Reshaping a minibinder against a phosphotransferase

The target is a phosphotransferase, or possibly one domain of it: MSIETDLASLIPHAGRMCLLDAVLAWDATTLHARSSSHALPDHPLRTAAGLHAVHLAEYGAQAMAVHGALRDRAQGITGVKPGRLVSLRDVLLAVEFVDPLAGSVDVHAECLYADDVGAQYAFRVEQGGRLLASGRAAVIHPSQPTAG

The starting design is a 64-residue minibinder: LRKLDIFFSDIDSDEPKSYEEVASKFIENNEDELKGLSPDEVRSIIQLVLVALSYHFSLYITRR

Predicted complex (target, then binder):
Amino acid sequence: MSIETDLASLIPHAGRMCLLDAVLAWDATTLHARSSSHALPDHPLRTAAGLHAVHLAEYGAQAMAVHGALRDRAQGITGVKPGRLVSLRDVLLAVEFVDPLAGSVDVHAECLYADDVGAQYAFRVEQGGRLLASGRAAVIHPSQPTAG
Amino acid sequence: LRKLDIFFSDIDSDEPKSYEEVASKFIENNEDELKGLSPDEVRSIIQLVLVALSYHFSLYITRR
Repeated sequence: MSIETDLASLIPHAGRMCLLDAVLAWDATTLHARSSSHALPDHPLRTAAGLHAVHLAEYGAQAMAVHGALRDRAQGITGVKPGRLVSLRDVLLAVEFVDPLAGSVDVHAECLYADDVGAQYAFRVEQGGRLLASGRAAVIHPSQPTAG
Repeated sequence: LRKLDIFFSDIDSDEPKSYEEVASKFIENNEDELKGLSPDEVRSIIQLVLVALSYHFSLYITRR
């Protein structure tokens, strides 16, 4: 499995909002991504108090979007499939703020269900082997997306 | 340790939205989940909601 580092081409997020650095491994139902973006002083989601751990759910959402794009590409489907996050459930935040000095974060996504209209994933985010956040995300895929 | 459920369904419009409009609707729909959180924590969650909506709509976020 090749390391995938051009994640901006797989999802609609751009610039500093493309939060993941690389996909280290993936298969039909799972993805493991890594990022150091949480350490950036100009992180778009950072406040004066720091980067709140709730934003690790966005890392999870991007990991599920990347997984869907890689799965589609392997099946010969092209283009970016837009999605709408409709819920986050069972979100557990084990820290209040992400420590910028404790190394990269590892984001794991597992597809629990997917079809043409939507998907549900479990995610977890770890740093140095310590769980920082976990939860389940549900997304819908509009049947006729309109790019601006 | 913080445990949350967050629902976005009542704020998924195609129209551009201000932070204030999204914040008001989100707070109304999630009052129990936001209870006991600091103003900075609530602001961070609302920011997450605005980012999540932009994935679907090219929605601009007025505070971003």

The binder has a short strand near its N-terminus and a long second helix toward the other end. At the outset it has no reliably modelled position on the target. All structures and outcomes here are computed predictions, untested by experiment. Each variant is compared with the parent, the best design so far, and changes always refer to binder residues.

1. For asparagine in place of Asp5 and glutamine in place of Glu41, predicted binding is steady. Asn5, in the strand, hydrogen-bonds to the backbone of target Asp90, while Gln41, in the helix, grazes target His52. Removing these negative charges brings no clear gain, so the parent stays.

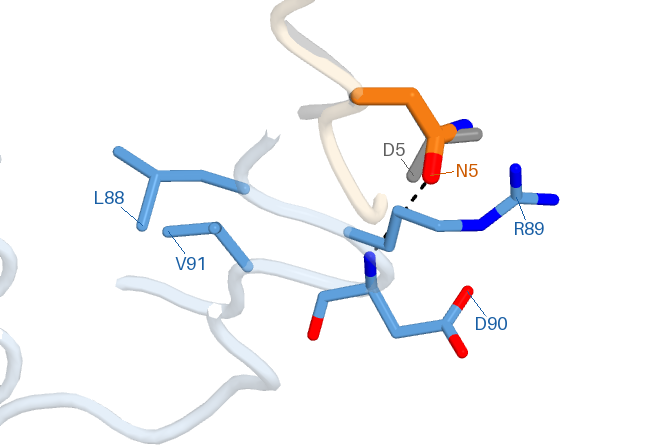
Asparagine in place of Asp5 near target Leu88 to Val91, with the old side chain gray, the new one orange and target residues blue. These views use one predicted model apiece and draw its polar contacts as dashes; the text counts only contacts that most of the models share.

2. The variant with methionine in place of Leu1 and tryptophan in place of Arg64 is predicted to preserve affinity. Both changes lie in terminal loops, and the binder still finds no definite seat. Neither is kept.

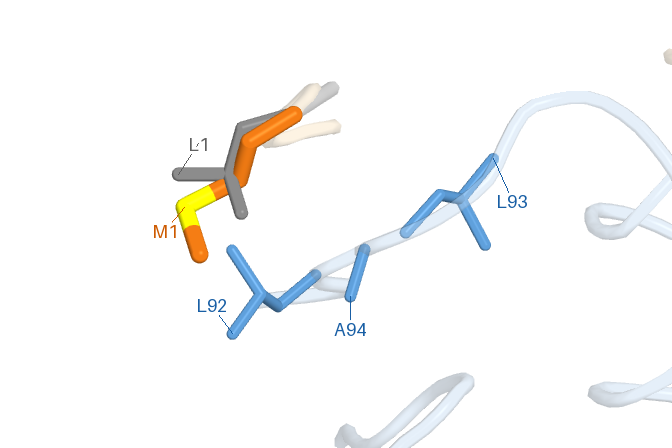
Methionine in place of Leu1, with target Leu92, Leu93 and Ala94.

3. Once glycine is introduced in place of Phe7, the binder is expected to be neither tighter nor weaker. Stripped of its ring, this strand position only brushes target Val86 and Ser87. With the parent's placement uncertain, this says little about the ring's value, and Phe7 stays.

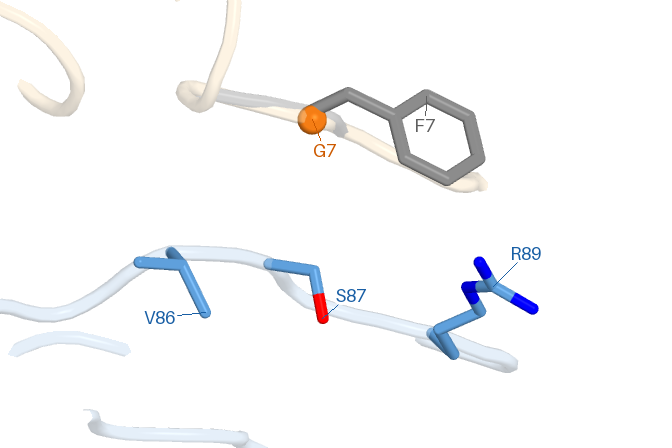
Glycine in place of Phe7, with target Val86, Ser87 and Arg89.

4. Tyrosine in place of Ile6 appears detrimental to predicted binding. Neither design docks convincingly, so contacts cannot explain the drop. The strand retains its isoleucine.

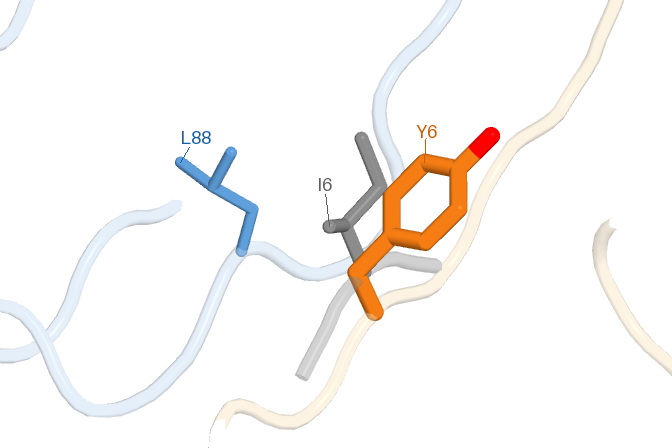
Tyrosine in place of Ile6, beside target Leu88.

5. For asparagine in place of Gln47 and histidine in place of Arg64, computed binding holds level. Shortening the helix side chain and altering the tail leave the placement unresolved, and both changes are dropped.

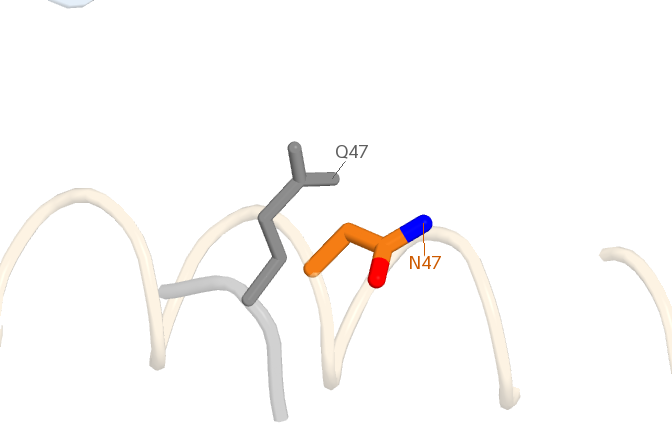
Asparagine in place of Gln47, with the old binder overlaid on the variant's pose and no target residue near enough to draw.

6. The variant with asparagine in place of Phe57 is predicted to enhance affinity. The binder now settles, with Asn57, late in the helix, lying against target Arg84 and Leu85 and hydrogen-bonding to the Leu85 backbone. An amide can satisfy an exposed backbone group as a phenyl ring cannot, which may help fix the orientation. This becomes the parent.

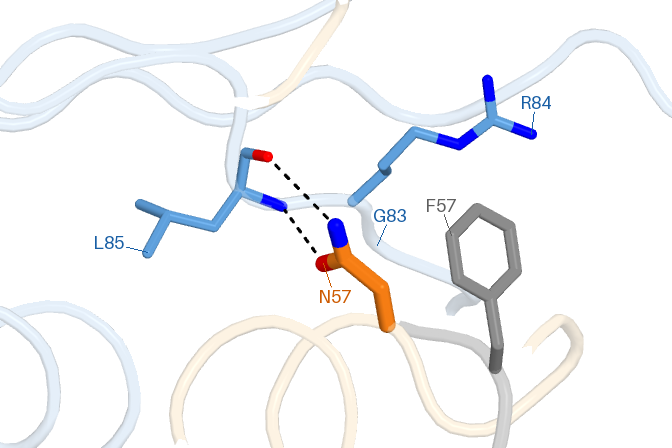
Asparagine in place of Phe57 near target Gly83, Arg84 and Leu85, with the old binder overlaid on the variant's pose.

7. Once aspartate in place of Leu4 and tyrosine in place of Phe8 are introduced, the modelled binder becomes much weaker. In the parent, Leu4 pairs backbone to backbone with target Asp90 and Val91. Phe8 pairs likewise with target Val86 and rests along Leu85 to Leu88. The variant loses its defined placement. Aspartate is a poor strand former, and tyrosine's hydroxyl may not fit, but either change could be responsible. Both are discarded.

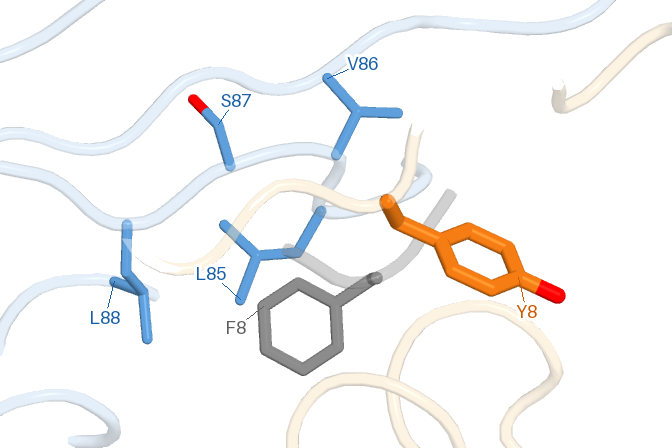
Tyrosine in place of Phe8, with target Leu85 to Leu88.

8. Phenylalanine in place of Leu1 appears inconsequential for predicted binding. The ring covers target Leu92 and Ala94 just as leucine does, and binder Asp12 comes to rest on target Arg84. Extra bulk at this end seems to add little, so the parent stands.

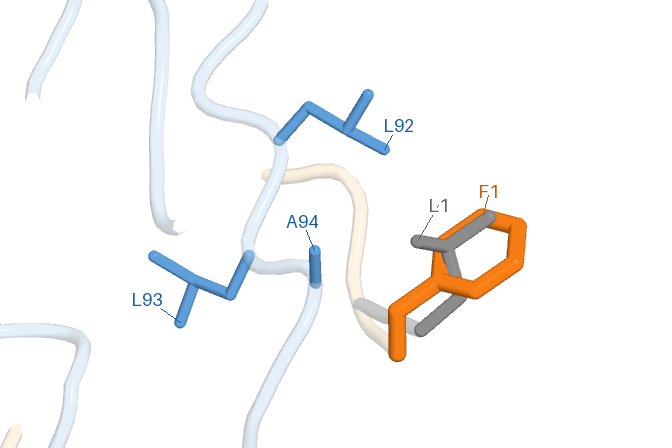
Phenylalanine in place of Leu1, with target Leu92, Leu93 and Ala94.

9. For isoleucine in place of both Phe8 and Leu48, predicted binding is far lower. The parent sets Phe8 against the target strand and Leu48, in the helix, against target Glu58, whereas the variant has no dependable position. Isoleucine branches close to the backbone, so it may replace neither a flat ring nor a helical leucine well. The effects cannot be separated, and neither change survives.

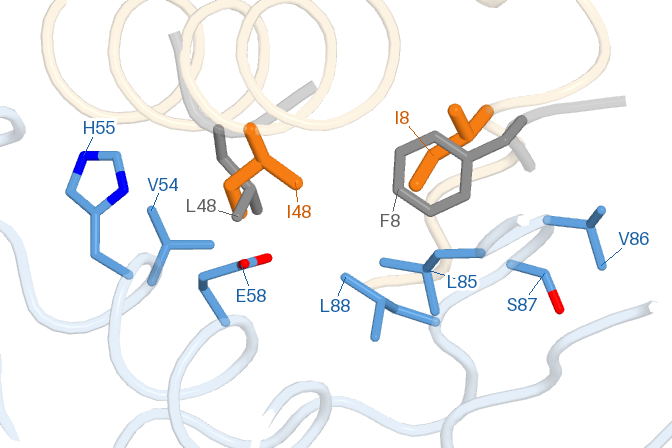
Isoleucine in place of Phe8 and Leu48, with target Val54, His55, Glu58 and Leu85 to Leu88.

10. The variant with arginine in place of Lys3 and aspartate in place of Glu41 is predicted to leave affinity about the same. Arg3 adds a salt bridge to lysine's packing on target Asp90. Asp41 gains a hydrogen bond to target His52 but, like glutamate, sits near the negative target Glu96. Binder Arg2 also slips off target Leu93. The new polar contacts yield no net benefit, and the parent remains.

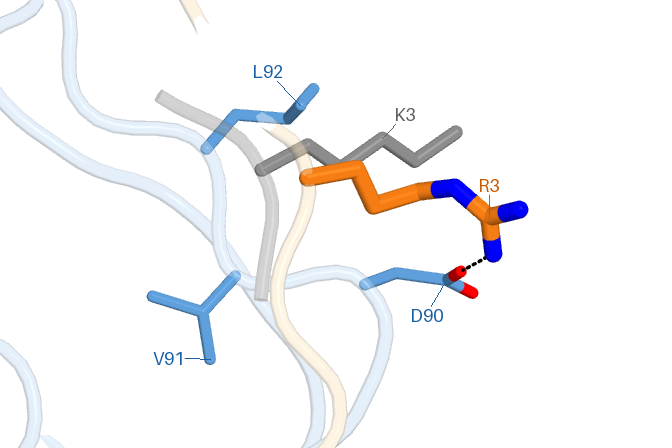
Arginine in place of Lys3, with target Asp90, Val91 and Leu92.

11. Once glutamine is introduced in place of both Leu1 and Ser44, the binder is expected to be tighter. Gln1 gives up leucine's packing and only skims target Leu92, and binder Arg2 leaves target Leu93. In the helix, Gln44 keeps serine's contact with target His52 and reaches far enough to hydrogen-bond to His55. Binder Leu48 and Val51 gain packing on target Leu88 and Glu58, respectively. A better-seated helix is a plausible cause, though neither change is tested alone. Both carry forward.

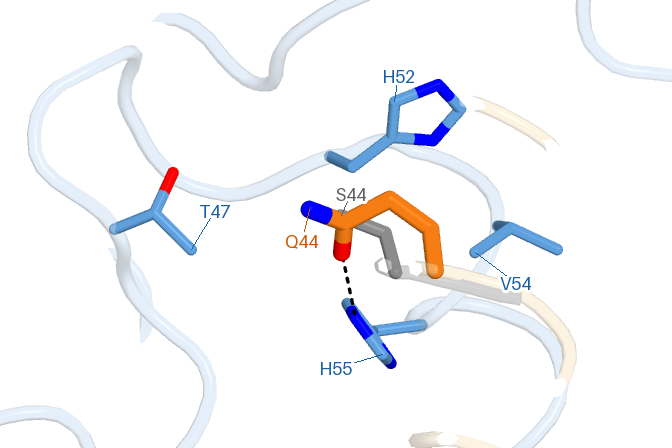
Glutamine in place of Ser44, with target Thr47, His52, Val54 and His55.

12. Lysine in place of both Arg2 and Asp5 appears strongly detrimental to predicted binding. Position 2 touches the target only lightly either way. Lys5 still lies on target Arg89 and ends the like-charge pairing with Asp90, but it loses aspartate's hydrogen bond to the Asp90 backbone. Binder Asn57 also stops packing on target Leu85, while Tyr60 moves onto target Gly83 and Arg84. The lost bond, or a positive charge beside Arg89, may contribute. The pair is rejected.

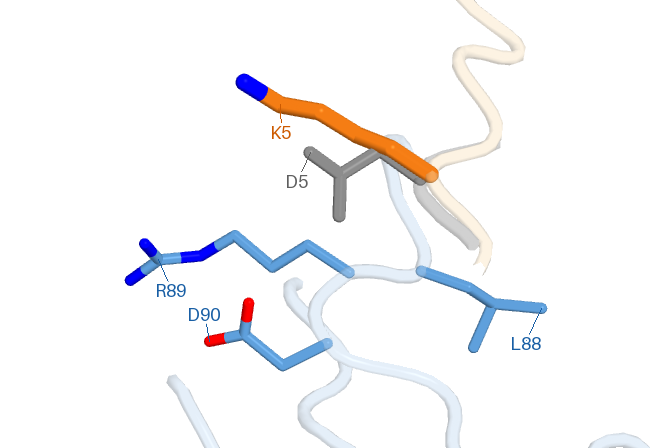
Lysine in place of Asp5, with target Leu88, Arg89 and Asp90.

13. For lysine in place of Arg2 and isoleucine in place of Tyr60, predicted binding is higher. Position 2 still just grazes target Val91 and Leu92, and loop position 60 makes no lasting contact before or after, so the contacts leave the gain unexplained. Lys2 is tolerated here, which casts suspicion on Lys5 in the previous variant. Both changes join the parent.

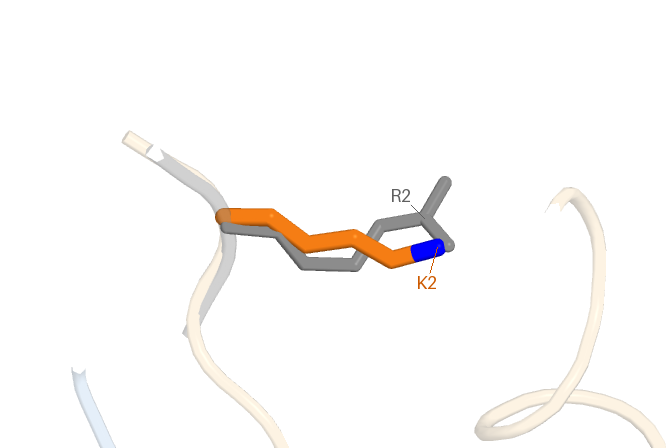
Lysine in place of Arg2, with no target residue near enough to draw.

14. The variant with glutamate in place of Gln44 and asparagine in place of Tyr55 is computed to enhance affinity. Glu44 preserves the packing on target His52 and the hydrogen bond to His55. Asn55, in the helix, trades tyrosine's packing on target His13 and Met17 for a hydrogen bond to Glu58, and binder His56 loses its bond to target His13. A small donor may suit this acidic neighbor, or a carboxylate may suit the histidines at position 44. The pair is adopted together.

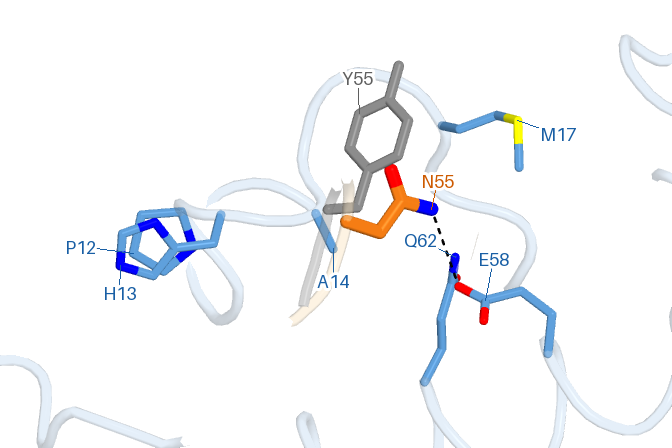
Asparagine in place of Tyr55, with target residues including His13, Met17, Glu58 and Gln62.

15. Once arginine is introduced in place of Lys3, now on its own, the modelled binder becomes much weaker. Arg3 again forms a salt bridge with target Asp90 and keeps lysine's contact with Leu92, while binder Gln1 and Lys2 engage target Ala94 and Leu93. Farther along, however, binder Asp14 loses its salt bridge to target Arg84, and Asn57 its packing on target Leu85. Arginine at position 3 does no evident harm in variant 10, so its cost may depend on the surrounding design, here gaining at one end of the interface while loosening the other. Lys3 stays.

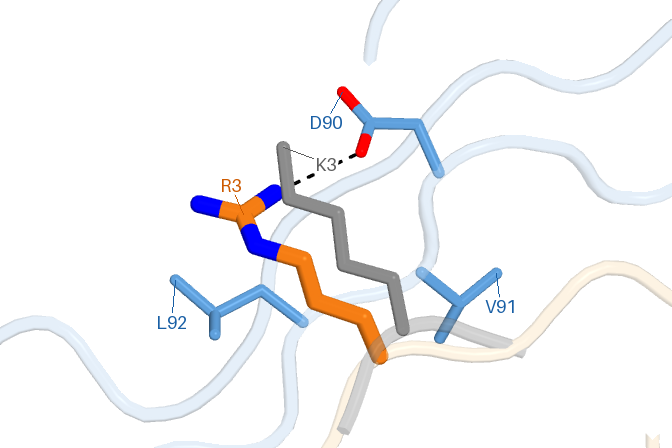
Arginine in place of Lys3, alongside target Asp90, Val91 and Leu92.

16. Glutamate in place of Phe7 and asparagine in place of Ser9 appear highly detrimental to predicted binding. Phe7 lies across target Ser87 and Arg89, which Glu7 hardly reaches despite a charge complementary to arginine. Asn9, in the loop, improves on serine's faint contact, packing on target Arg84 and hydrogen-bonding to the Leu85 and Val86 backbone. Yet binder Asp12 and Asp14 lose their salt bridges to target Arg84, and Gln47 leaves target Leu45. These losses may outweigh the new bonds, and neither change is retained.

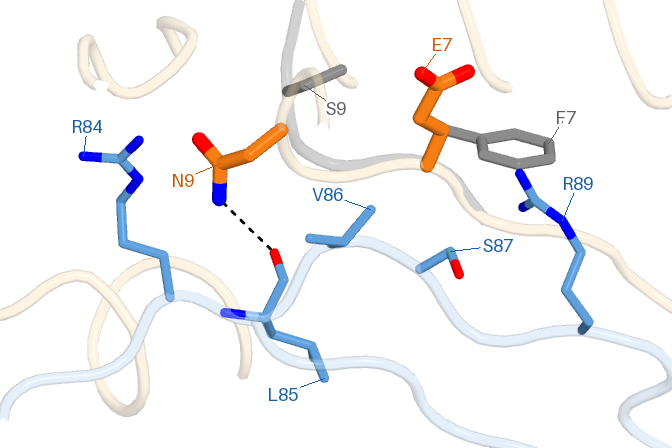
Glutamate in place of Phe7 and asparagine in place of Ser9, with target Arg84 to Ser87 and Arg89.

17. For phenylalanine in place of Leu4, predicted binding is far lower. The backbone pairing with target Asp90 and Val91 persists, the ring adds packing on target Val54, Val91 and Leu93, and binder Ile6 gains contact with target Leu88. The contacts do not account for the drop, although a ring could strain the fit. Leu4 is kept.

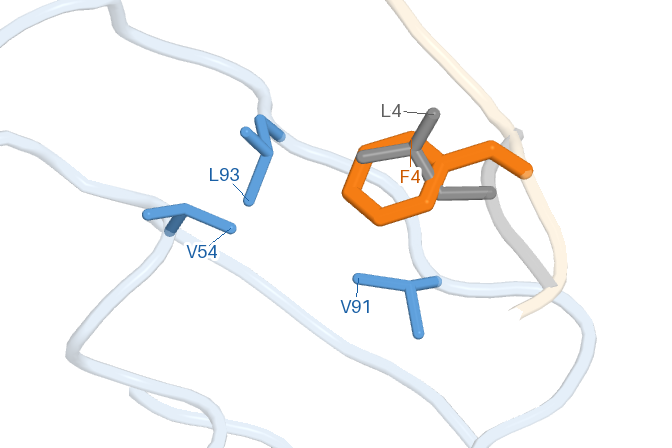
Phenylalanine in place of Leu4, with target Val54, Val91 and Leu93.

The best design is variant 14, which carries Gln1, Lys2, Glu44, Asn55, Asn57 and Ile60. It has a confidently modelled interface and is predicted to bind far better than the start: QKKLDIFFSDIDSDEPKSYEEVASKFIENNEDELKGLSPDEVREIIQLVLVALSNHNSLIITRR

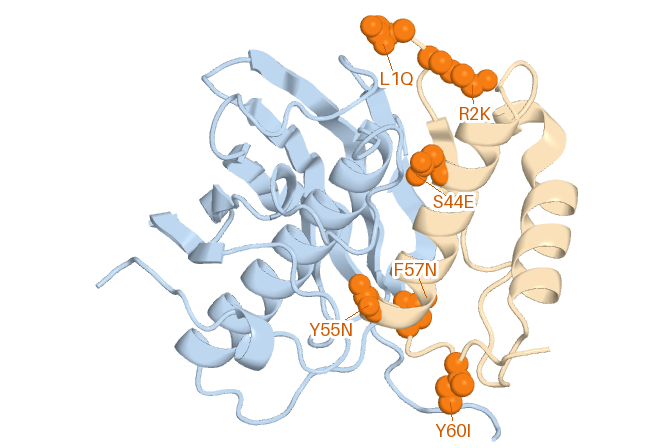
The final complex, with the target pale blue, the binder pale orange and side chains that differ from the start as orange spheres.

The predictions favor a binder that pairs with the target strand from Val86 to Val91, using the backbones of Leu4, Ile6 and Phe8. Around this pairing, they favor Phe7 over target Ser87 and Arg89, Phe8 along target Leu85 to Leu88, and Asp5 bonded to the backbone of target Asp90. Acidic side chains at binder positions 12 and 14 hold target Arg84.

On the helix, the favored pattern is a long polar side chain at 44 for target His52 and His55, aliphatic packing from Leu48 and Val51, and hydrogen-bonding groups at 55 and 56 for target Glu58. Asparagine at 57, bonded to the backbone of target Leu85, is the only change that improves predicted binding on its own.

The predictions argue against aromatic rings at binder positions 4 and 6, arginine at 3 in the final setting and, less certainly, lysine at 5 or replacing Phe8. They also discourage adding a local contact when it loosens the hold on target Arg84 and Leu85.